Q: What surface of the target does this antibody cover? The target is a DUF493 domain-containing protein from Helicobacter, and the binder is an Fv with heavy and light variable domains.

Target: MQTLEGKPQIDYPTQWEYRLIGSQREALLALIEEVIEHPSVIKDGQQSSGGKFVSVIVQTLVQDEAERDRIFMRFKQSSVVNLVL

Starting binder: VH: QVQLQQSGSEMARPGASVKLPCKASGDTFTDYLIHWVKQRHGHGPEWIGNIDPKNGNTNYAEKFKNKVTLTVDRSSRTVYMHLSRLTSEDSAVYYCTRQEYFEFGTYWGQGTSLTVSS VL: DILMTQTPLSLPVSLGDQASISCRSSQNIVSRYYISSLEWYLQRPGQSPKLLIYKKSRRASGVPDRFSGSGSGTDFTLKISRVEAEDLGIYYCFQNNPVINTFGGGTKLEIK

Backbone model:
């Protein structure tokens, strides 16, 4: 149930998607394996027009909001990740 | 503590069908995948398939896709494994498990011993 | 399907020995499509399998530190640094991903 303050209510556990953008696909995959706590699906995203960046999408179960946010922060803080969405 | 309650033993004739229950305790029933495992006497375990109790989605090992159907009754917190066209090769112990995170078999039912004989 | 092959089929030991059990998957368990868990189970006679190791090298709760798992790609190893009587039984490796799961054929750890 959404509140009037615009914060959505999410029923956990739920599937969640992260898009990781970096320069080295194998480094992104290694980070994902290290960080993820549930069996997960990997998808390739688009490369940049110059081929400088690659995108990897991970779809994973998250048990609660704390796990969801912890995973995001671990991805965001990693030197192999230029951007996480 | 989570417990998975299974029937102790079942008897059936060749050609018949059987429906094996796995009843979960607790209020987190829909939070975790339930898996089924077959183990014939003197053999290793075989993964049959799983079901997500939240939405009823299933996955099956190829060898069981035409033998097994998994269903869920959320109100009774019970997953059912339906086995069809029984043969003597279906005689086995059938376990259900509850997966937590990467841990496939955190909790195991005690197993149901199915005997198929004429 | 992903096939899991264990060696040896039988491993005779004396108590106190180190034991090493190998598992090979037909496909890399860390693939371009899945992040998976490689697991090890012990089954004692008359019991359901008991989880020892998950995610290649993490010990499950209550599992002694004499058990260790390692490996990558398609090749994985379970080691027991000092075998105790309670460790006897059949060991299974197991591949766990979102779509398909597979047990290995087993390795029987038994007294010489």
């Amino acid at each position: 149930m959404q509140t009037l303050e615009g914060k959505p209510q999410i029923d956990y556990p739920t599937q969640w998607e992260y898009r990781l953008i970096g320069s080295q696909r194998e480094a992104l995959l290694a980070l994902i394996e290290e960080v993820i706590e549930h069996p997960s699906v990997i998808k390739d995203g688009q490369q940049s027009s110059g081929g400088k960046f690659v995108s990897v999408i991970v779809q994973t179960l998250v048990q609660d909001e704390a796990e969801r946010d912890r995973i995001f922060m671990r991805f965001k803080q990693s030197s192999v990740v230029n951007l996480v969405l | 503590q989570v417990q998975l309650q299974q029937s102790g033993s079942e008897m059936a004739r060749p050609g018949a069908s059987v429906k094996l229950p796995c009843k979960a305790s607790g209020d987190t029933f829909t939070d975790y995948l339930i898996h089924w495992v077959k183990q014939r006497h003197g053999h290793g375990p075989e993964w049959i398939g799983n079901i997500d109790p939240k939405n009823g989605n299933t996955n099956y090992a190829e060898k069981f896709k035409n033998k097994v159907t998994l269903t869920v009754d959320r109100s009774s917190r019970t997953v059912y494994m339906h086995l069809s066209r029984l043969t003597s090769e279906d005689s086995a112990v059938y376990y259900c498990t509850r997966q937590e995170y990467f841990e496939f078999g955190t909790y195991w039912g005690q197993g149901t011993s199915l005997t198929v004989s004429s | 399907d992903i096939l899991m092959t264990q060696t040896p089929l039988s491993l005779p030991v004396s108590l106190g020995d180190q034991a090493s059990i190998s598992c090979r998957s037909s496909q890399n368990i860390v693939s371009r499509y899945y992040i998976s868990s490689l697991e090890w189970y012990l089954q004692r006679p008359g019991q359901s399998p008991k989880l020892l190791i998950y995610k290649k090298s993490r010990r499950a709760s209550g599992v002694p530190d004499r058990f260790s798992g390692s490996g990558s790609g398609t090749d994985f190893t379970l080691k027991i640094s000092r075998v105790e009587a309670e460790d006897l039984g059949i060991y299974y490796c197991f591949q766990n991903n979102p779509v398909i799961n597979t047990f290995g054929g087993g390795t029987k750890l038994e007294i010489k």

A: The modelled site runs from a helix through a short loop into a strand, with other loops at its edge. Every structure here is predicted, and every verdict on binding is computed from those models rather than measured. The starting binder, our current lead, has no reliable placement on the target. Positions are counted sequentially along each chain, without an antibody numbering scheme.

Q: In the first round, does P to T at position 98 of the light chain give better affinity than the current lead has?

A: No, predicted affinity is poorer, so proline stays. This position is in CDR-L3, the light chain's third binding loop. Neither version docks convincingly, so contacts can't explain the loss. Proline's ring restricts the backbone, and threonine may leave the loop less well shaped.

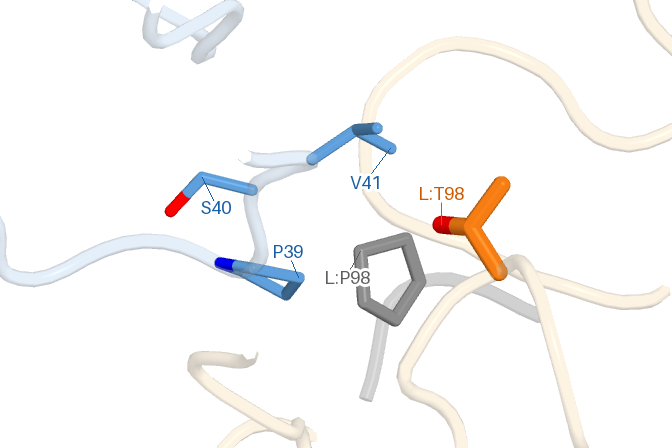
Light P to T at position 98 near target P39, S40 and V41, with the old side chain gray, the new one orange and target residues blue. Here and below, any dashes link polar atoms that lie close in one sampled model; the text counts only contacts that most of the models share.

Q: Which way does P to I at position 98 of the light chain shift affinity?

A: Downward; affinity is expected to drop, and the swap is discarded. The pose is again uncertain. Since a polar and a hydrophobic replacement both lose, proline's backbone geometry may matter more than polarity.

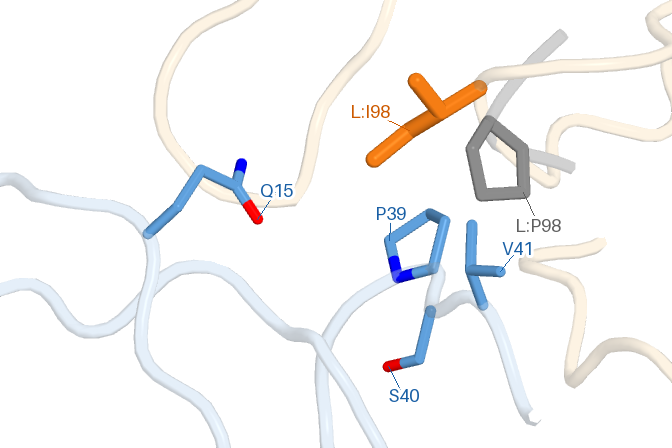
Light P to I at position 98, with target Q15, P39, S40 and V41.

Q: How would you characterise the effect of V to Y at position 30 of the light chain?

A: Unfavourable: modelled binding suffers, and valine is kept. The swap puts a large aromatic ring in place of a small branched side chain in CDR-L1. The bulk may be hard to accommodate, but without a trustworthy pose that is a guess.

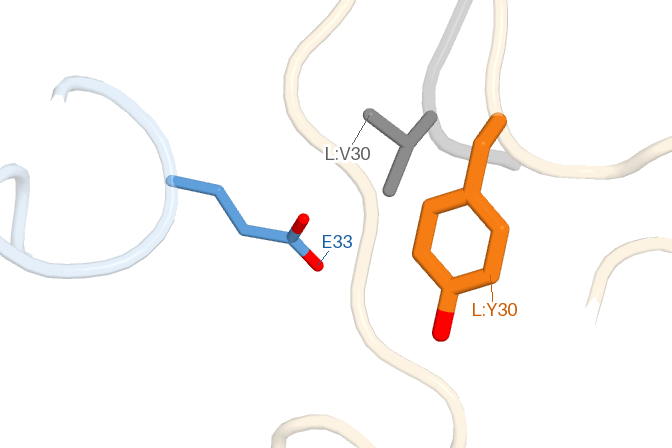
Light V to Y at position 30, with target E33.

Q: Does Y to W at position 33 of the light chain compromise recognition of the target?

A: Yes, recognition is predicted to suffer, so the current lead stands. Tryptophan enlarges the aromatic side chain at this CDR-L1 position and removes the hydroxyl. Neither version settles clearly onto the target, which leaves the cause open.

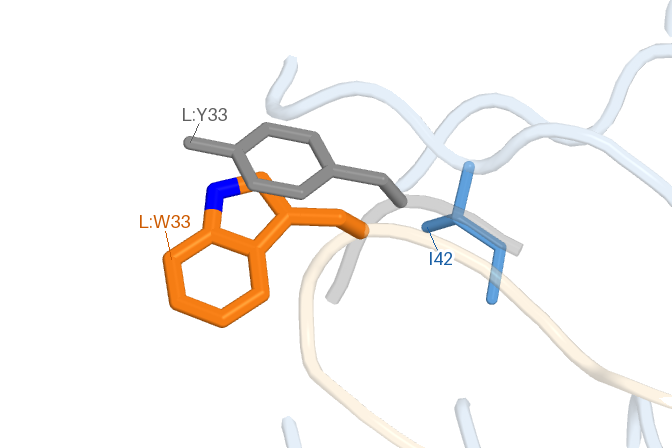
Light Y to W at position 33, with target I42.

Q: What happens to binding if we go with N to R at position 96 of the light chain?

A: It improves in the prediction, and this becomes the current lead. Where there was no dependable pose, the new arginine in CDR-L3 now rests against target P39, in the loop between helix and strand. It shows no salt bridge, so the benefit may come from its reach, with the long side chain offering a surface for the proline ring.

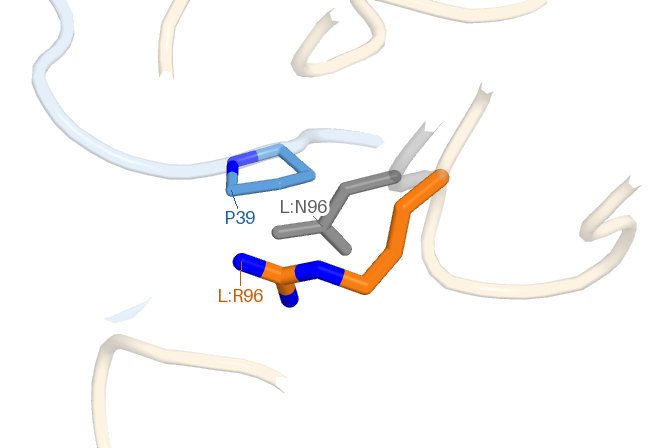
Light N to R at position 96, with target P39.

Q: How does predicted affinity change with I to F at position 35 of the light chain?

A: Predicted affinity falls sharply, and isoleucine stays. In the current lead, this CDR-L1 residue nestles against target I32, E33 and I42, while its backbone hydrogen-bonds to the backbone of target S40. It thus touches both helix and strand. With phenylalanine, the binder no longer has a credible placement, suggesting that the rigid ring cannot fit a space suited to a branched aliphatic side chain.

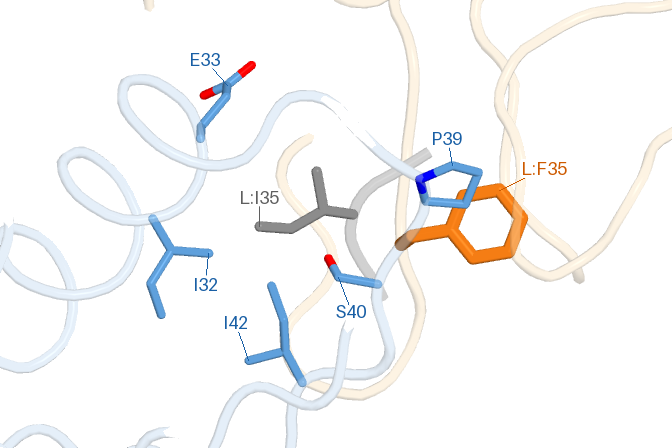
Light I to F at position 35, with target I32, E33, S40 and I42.

Q: Does S to L at position 37 of the light chain give better affinity than the current lead has?

A: Yes, much better predicted affinity, and the swap joins light R96 in the current lead. Serine at this CDR-L1 position only grazes target P39, whereas leucine lies against both H38 and P39, plausibly covering their rings with its larger nonpolar surface.

Other contacts shift too. Light Y34 now meets target V41, light I35 reaches target I36, and light K55 hydrogen-bonds to the backbone of target E34, while heavy Y101 loses touch with target L61. Some of the gain may therefore come from better seating of the whole light chain.

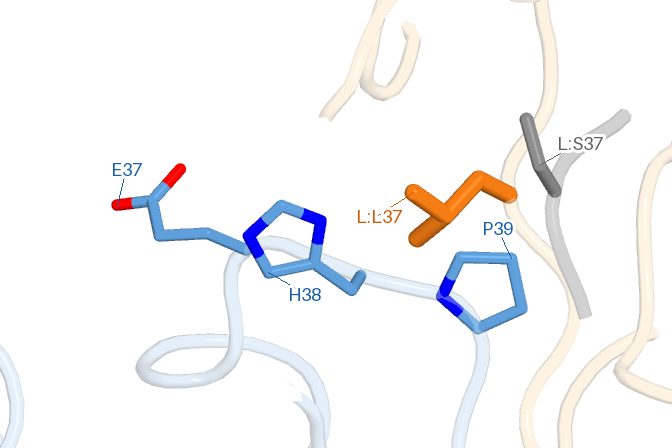
Light S to L at position 37, with target E37, H38 and P39.

Q: In which direction does F to K at position 102 of the heavy chain move affinity?

A: Upward; affinity is predicted to rise, and the lysine is carried into the current lead. Phenylalanine in CDR-H3 merely brushes target E37, H38 and Q63. Lysine lies along target E37 and forms a salt bridge with it. A flexible, positive side chain seems to suit this acidic spot better than a loosely engaged ring.

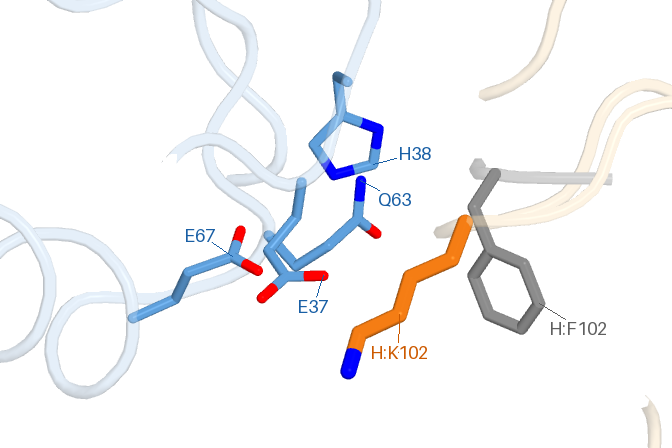
Heavy F to K at position 102, with target E37, H38, Q63 and E67.

Q: What is the effect on binding of K to L at position 55 of the light chain?

A: Strongly unfavourable: computed binding suffers badly, so lysine remains. From CDR-L2, it hydrogen-bonds to the backbone of target E34 and I36, where the helix ends. Helix ends of this kind expose carbonyl oxygens that welcome a positive donor. Leucine touches target E37, but its side chain cannot donate those bonds, which probably explains much of the loss. Light I35 also loses target E33, and new contacts from heavy Y101 to target L61 and V62 don't compensate.

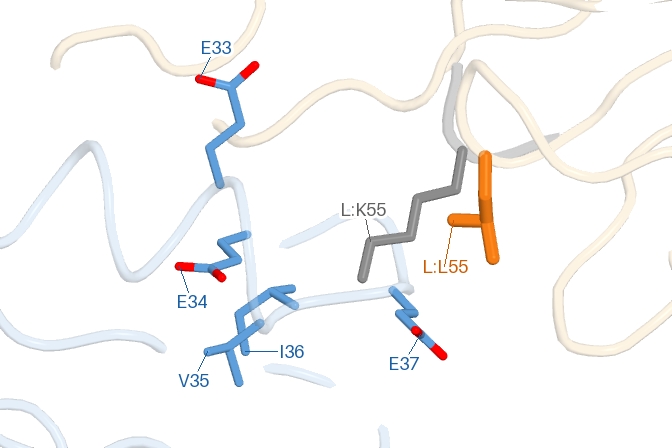
Light K to L at position 55, with target E34, I36 and E37.

Q: Does D to N at position 31 of the heavy chain compromise recognition?

A: No, predicted recognition is essentially unaffected, and the current lead keeps aspartate. Both versions of this CDR-H1 residue sit against target P13. They are similar in shape, so the contact apparently doesn't need the negative charge.

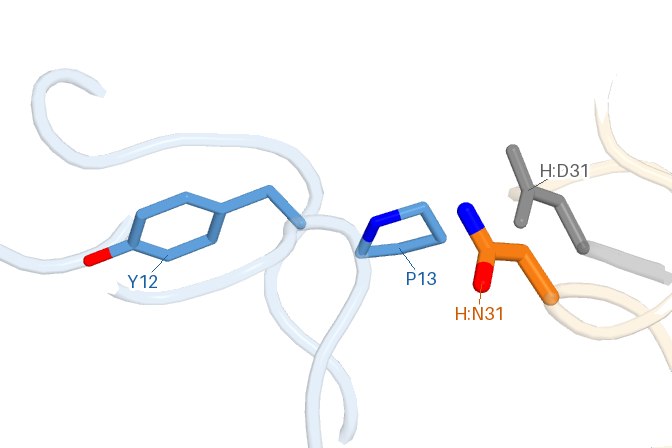
Heavy D to N at position 31, with target Y12 and P13.

Q: What happens to binding with R to D at position 32 of the light chain?

A: Very little; it's roughly unchanged in the model, and the swap isn't adopted. Arginine in CDR-L1 skims target R25, I42 and D44, while aspartate makes a salt bridge with target R25. Meanwhile, light R58 comes close to the similarly charged target R74. That repulsion might offset the bridge, or the bridge may barely repay the cost of taking its charges away from water.

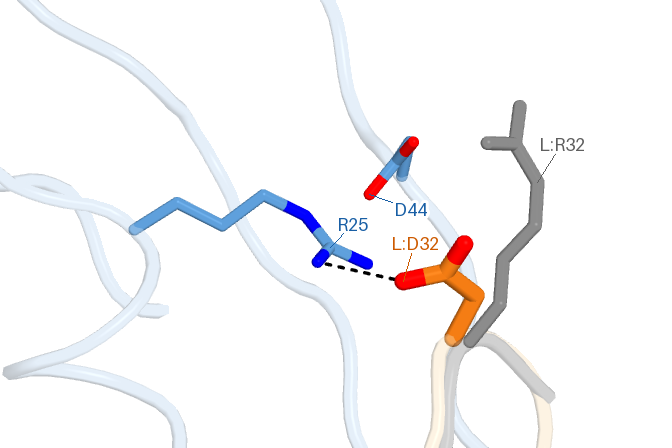
Light R to D at position 32, with target R25 and D44.

Q: Describe the change in predicted affinity from P to Q at position 98 of the light chain.

A: Predicted affinity falls steeply, so proline is retained. In the current lead, it lies against target P39, S40 and V41. Glutamine keeps those contacts and adds a hydrogen bond to the backbone of target P39, so the contacts don't explain the drop. Together with the threonine and isoleucine rounds, this suggests that proline holds CDR-L3 in a useful shape.

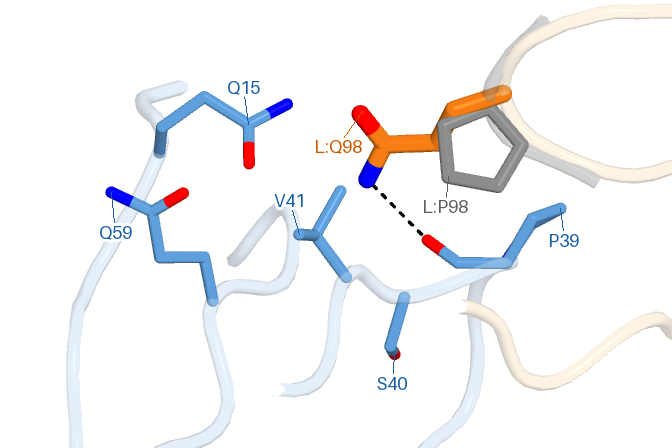
Light P to Q at position 98, with target P39, S40 and V41.

Q: Does Y to H at position 33 of the light chain improve on the current lead's affinity?

A: No, predicted affinity is about equal, and tyrosine stays. Either residue hydrogen-bonds through its backbone to the backbone of target I42 in the strand. That bond doesn't involve the ring, which may be why a smaller one serves as well.

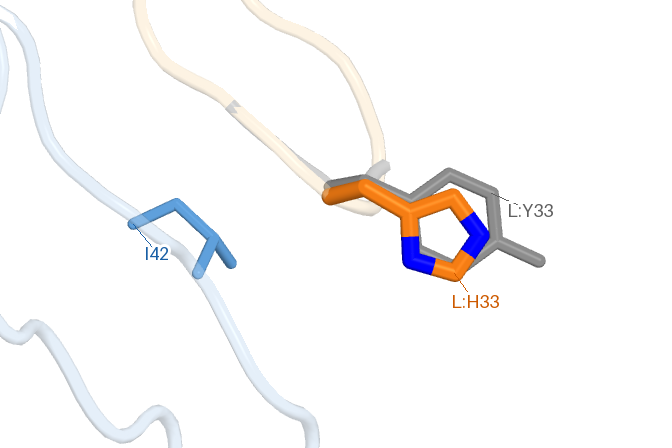
Light Y to H at position 33, with target I42.

Q: Which way does Y to E at position 33 of the light chain shift affinity?

A: Neither way; affinity is expected to stay about level, and the current lead is unchanged. The backbone bond to target I42 survives, though light R32 now sits near the positive target R25. An aromatic side chain appears unnecessary here. Tryptophan's earlier loss might reflect a size limit, but it comes from a binder with no settled pose, so the comparison is loose.

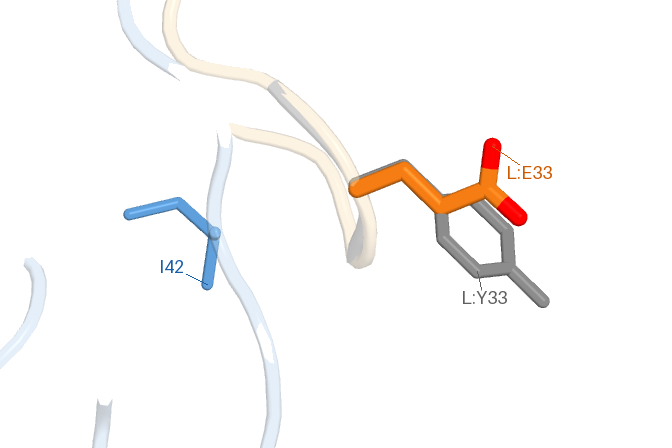
Light Y to E at position 33, with target I42.

Q: How would you characterise Y to F at position 101 of the heavy chain?

A: Neutral: modelled binding is about the same, and tyrosine is kept. Both CDR-H3 residues lean on target Q63 and use their backbone to hydrogen-bond to target H38, so the hydroxyl looks dispensable. Light R58 again approaches target R74, with no evident net cost.

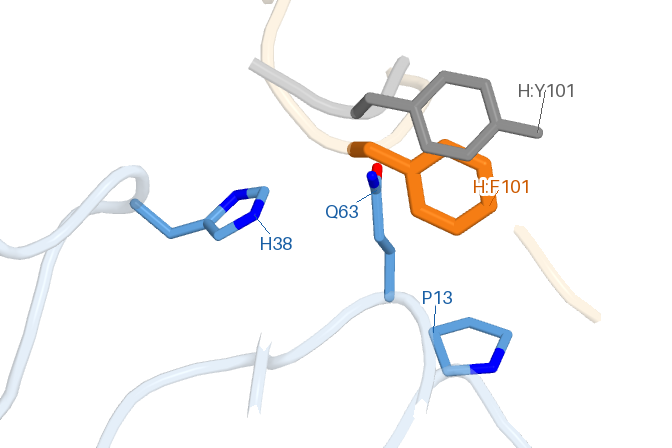
Heavy Y to F at position 101, with target P13, H38 and Q63.

Q: Which design comes out best overall?

A: The one combining N to R at position 96 and S to L at position 37 of the light chain with F to K at position 102 of the heavy chain. It is predicted to bind far better than the start, with a confidently modelled interface.

Its sequence: VH: QVQLQQSGSEMARPGASVKLPCKASGDTFTDYLIHWVKQRHGHGPEWIGNIDPKNGNTNYAEKFKNKVTLTVDRSSRTVYMHLSRLTSEDSAVYYCTRQEYKEFGTYWGQGTSLTVSS VL: DILMTQTPLSLPVSLGDQASISCRSSQNIVSRYYISLLEWYLQRPGQSPKLLIYKKSRRASGVPDRFSGSGSGTDFTLKISRVEAEDLGIYYCFQRNPVINTFGGGTKLEIK

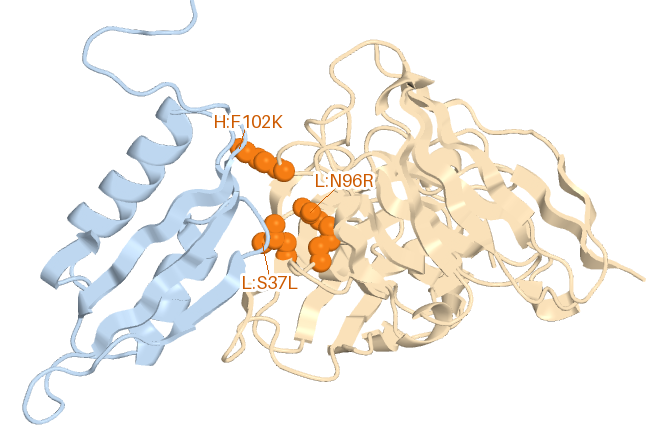
The whole final complex, with the target pale blue, the binder pale orange and the side chains that differ from the start as orange spheres.

Q: What does this target want from a binder?

A: The predictions favour close packing around target P39, supplied by leucine at light 37, the long arginine at light 96 and proline at light 98. They also favour a branched aliphatic residue at light 35, between helix and strand, with the CDR-L1 backbone bonding to target S40 and I42.

Around that core, they favour positive side chains. Heavy K102 pairs with target E37, and light K55 donates hydrogen bonds at the helix end. Light K56 and R58 form salt bridges with target E33 and E37 respectively, though no swap tests their worth. Heavy 31 and 101 and light 32 and 33 tolerate some change without a predicted gain.

The predictions argue against enlarging light 35 into an aromatic, making light 55 hydrophobic or replacing the proline at light 98, even for an extra hydrogen bond. More tentatively, they also disfavour added bulk at light 30 and 33.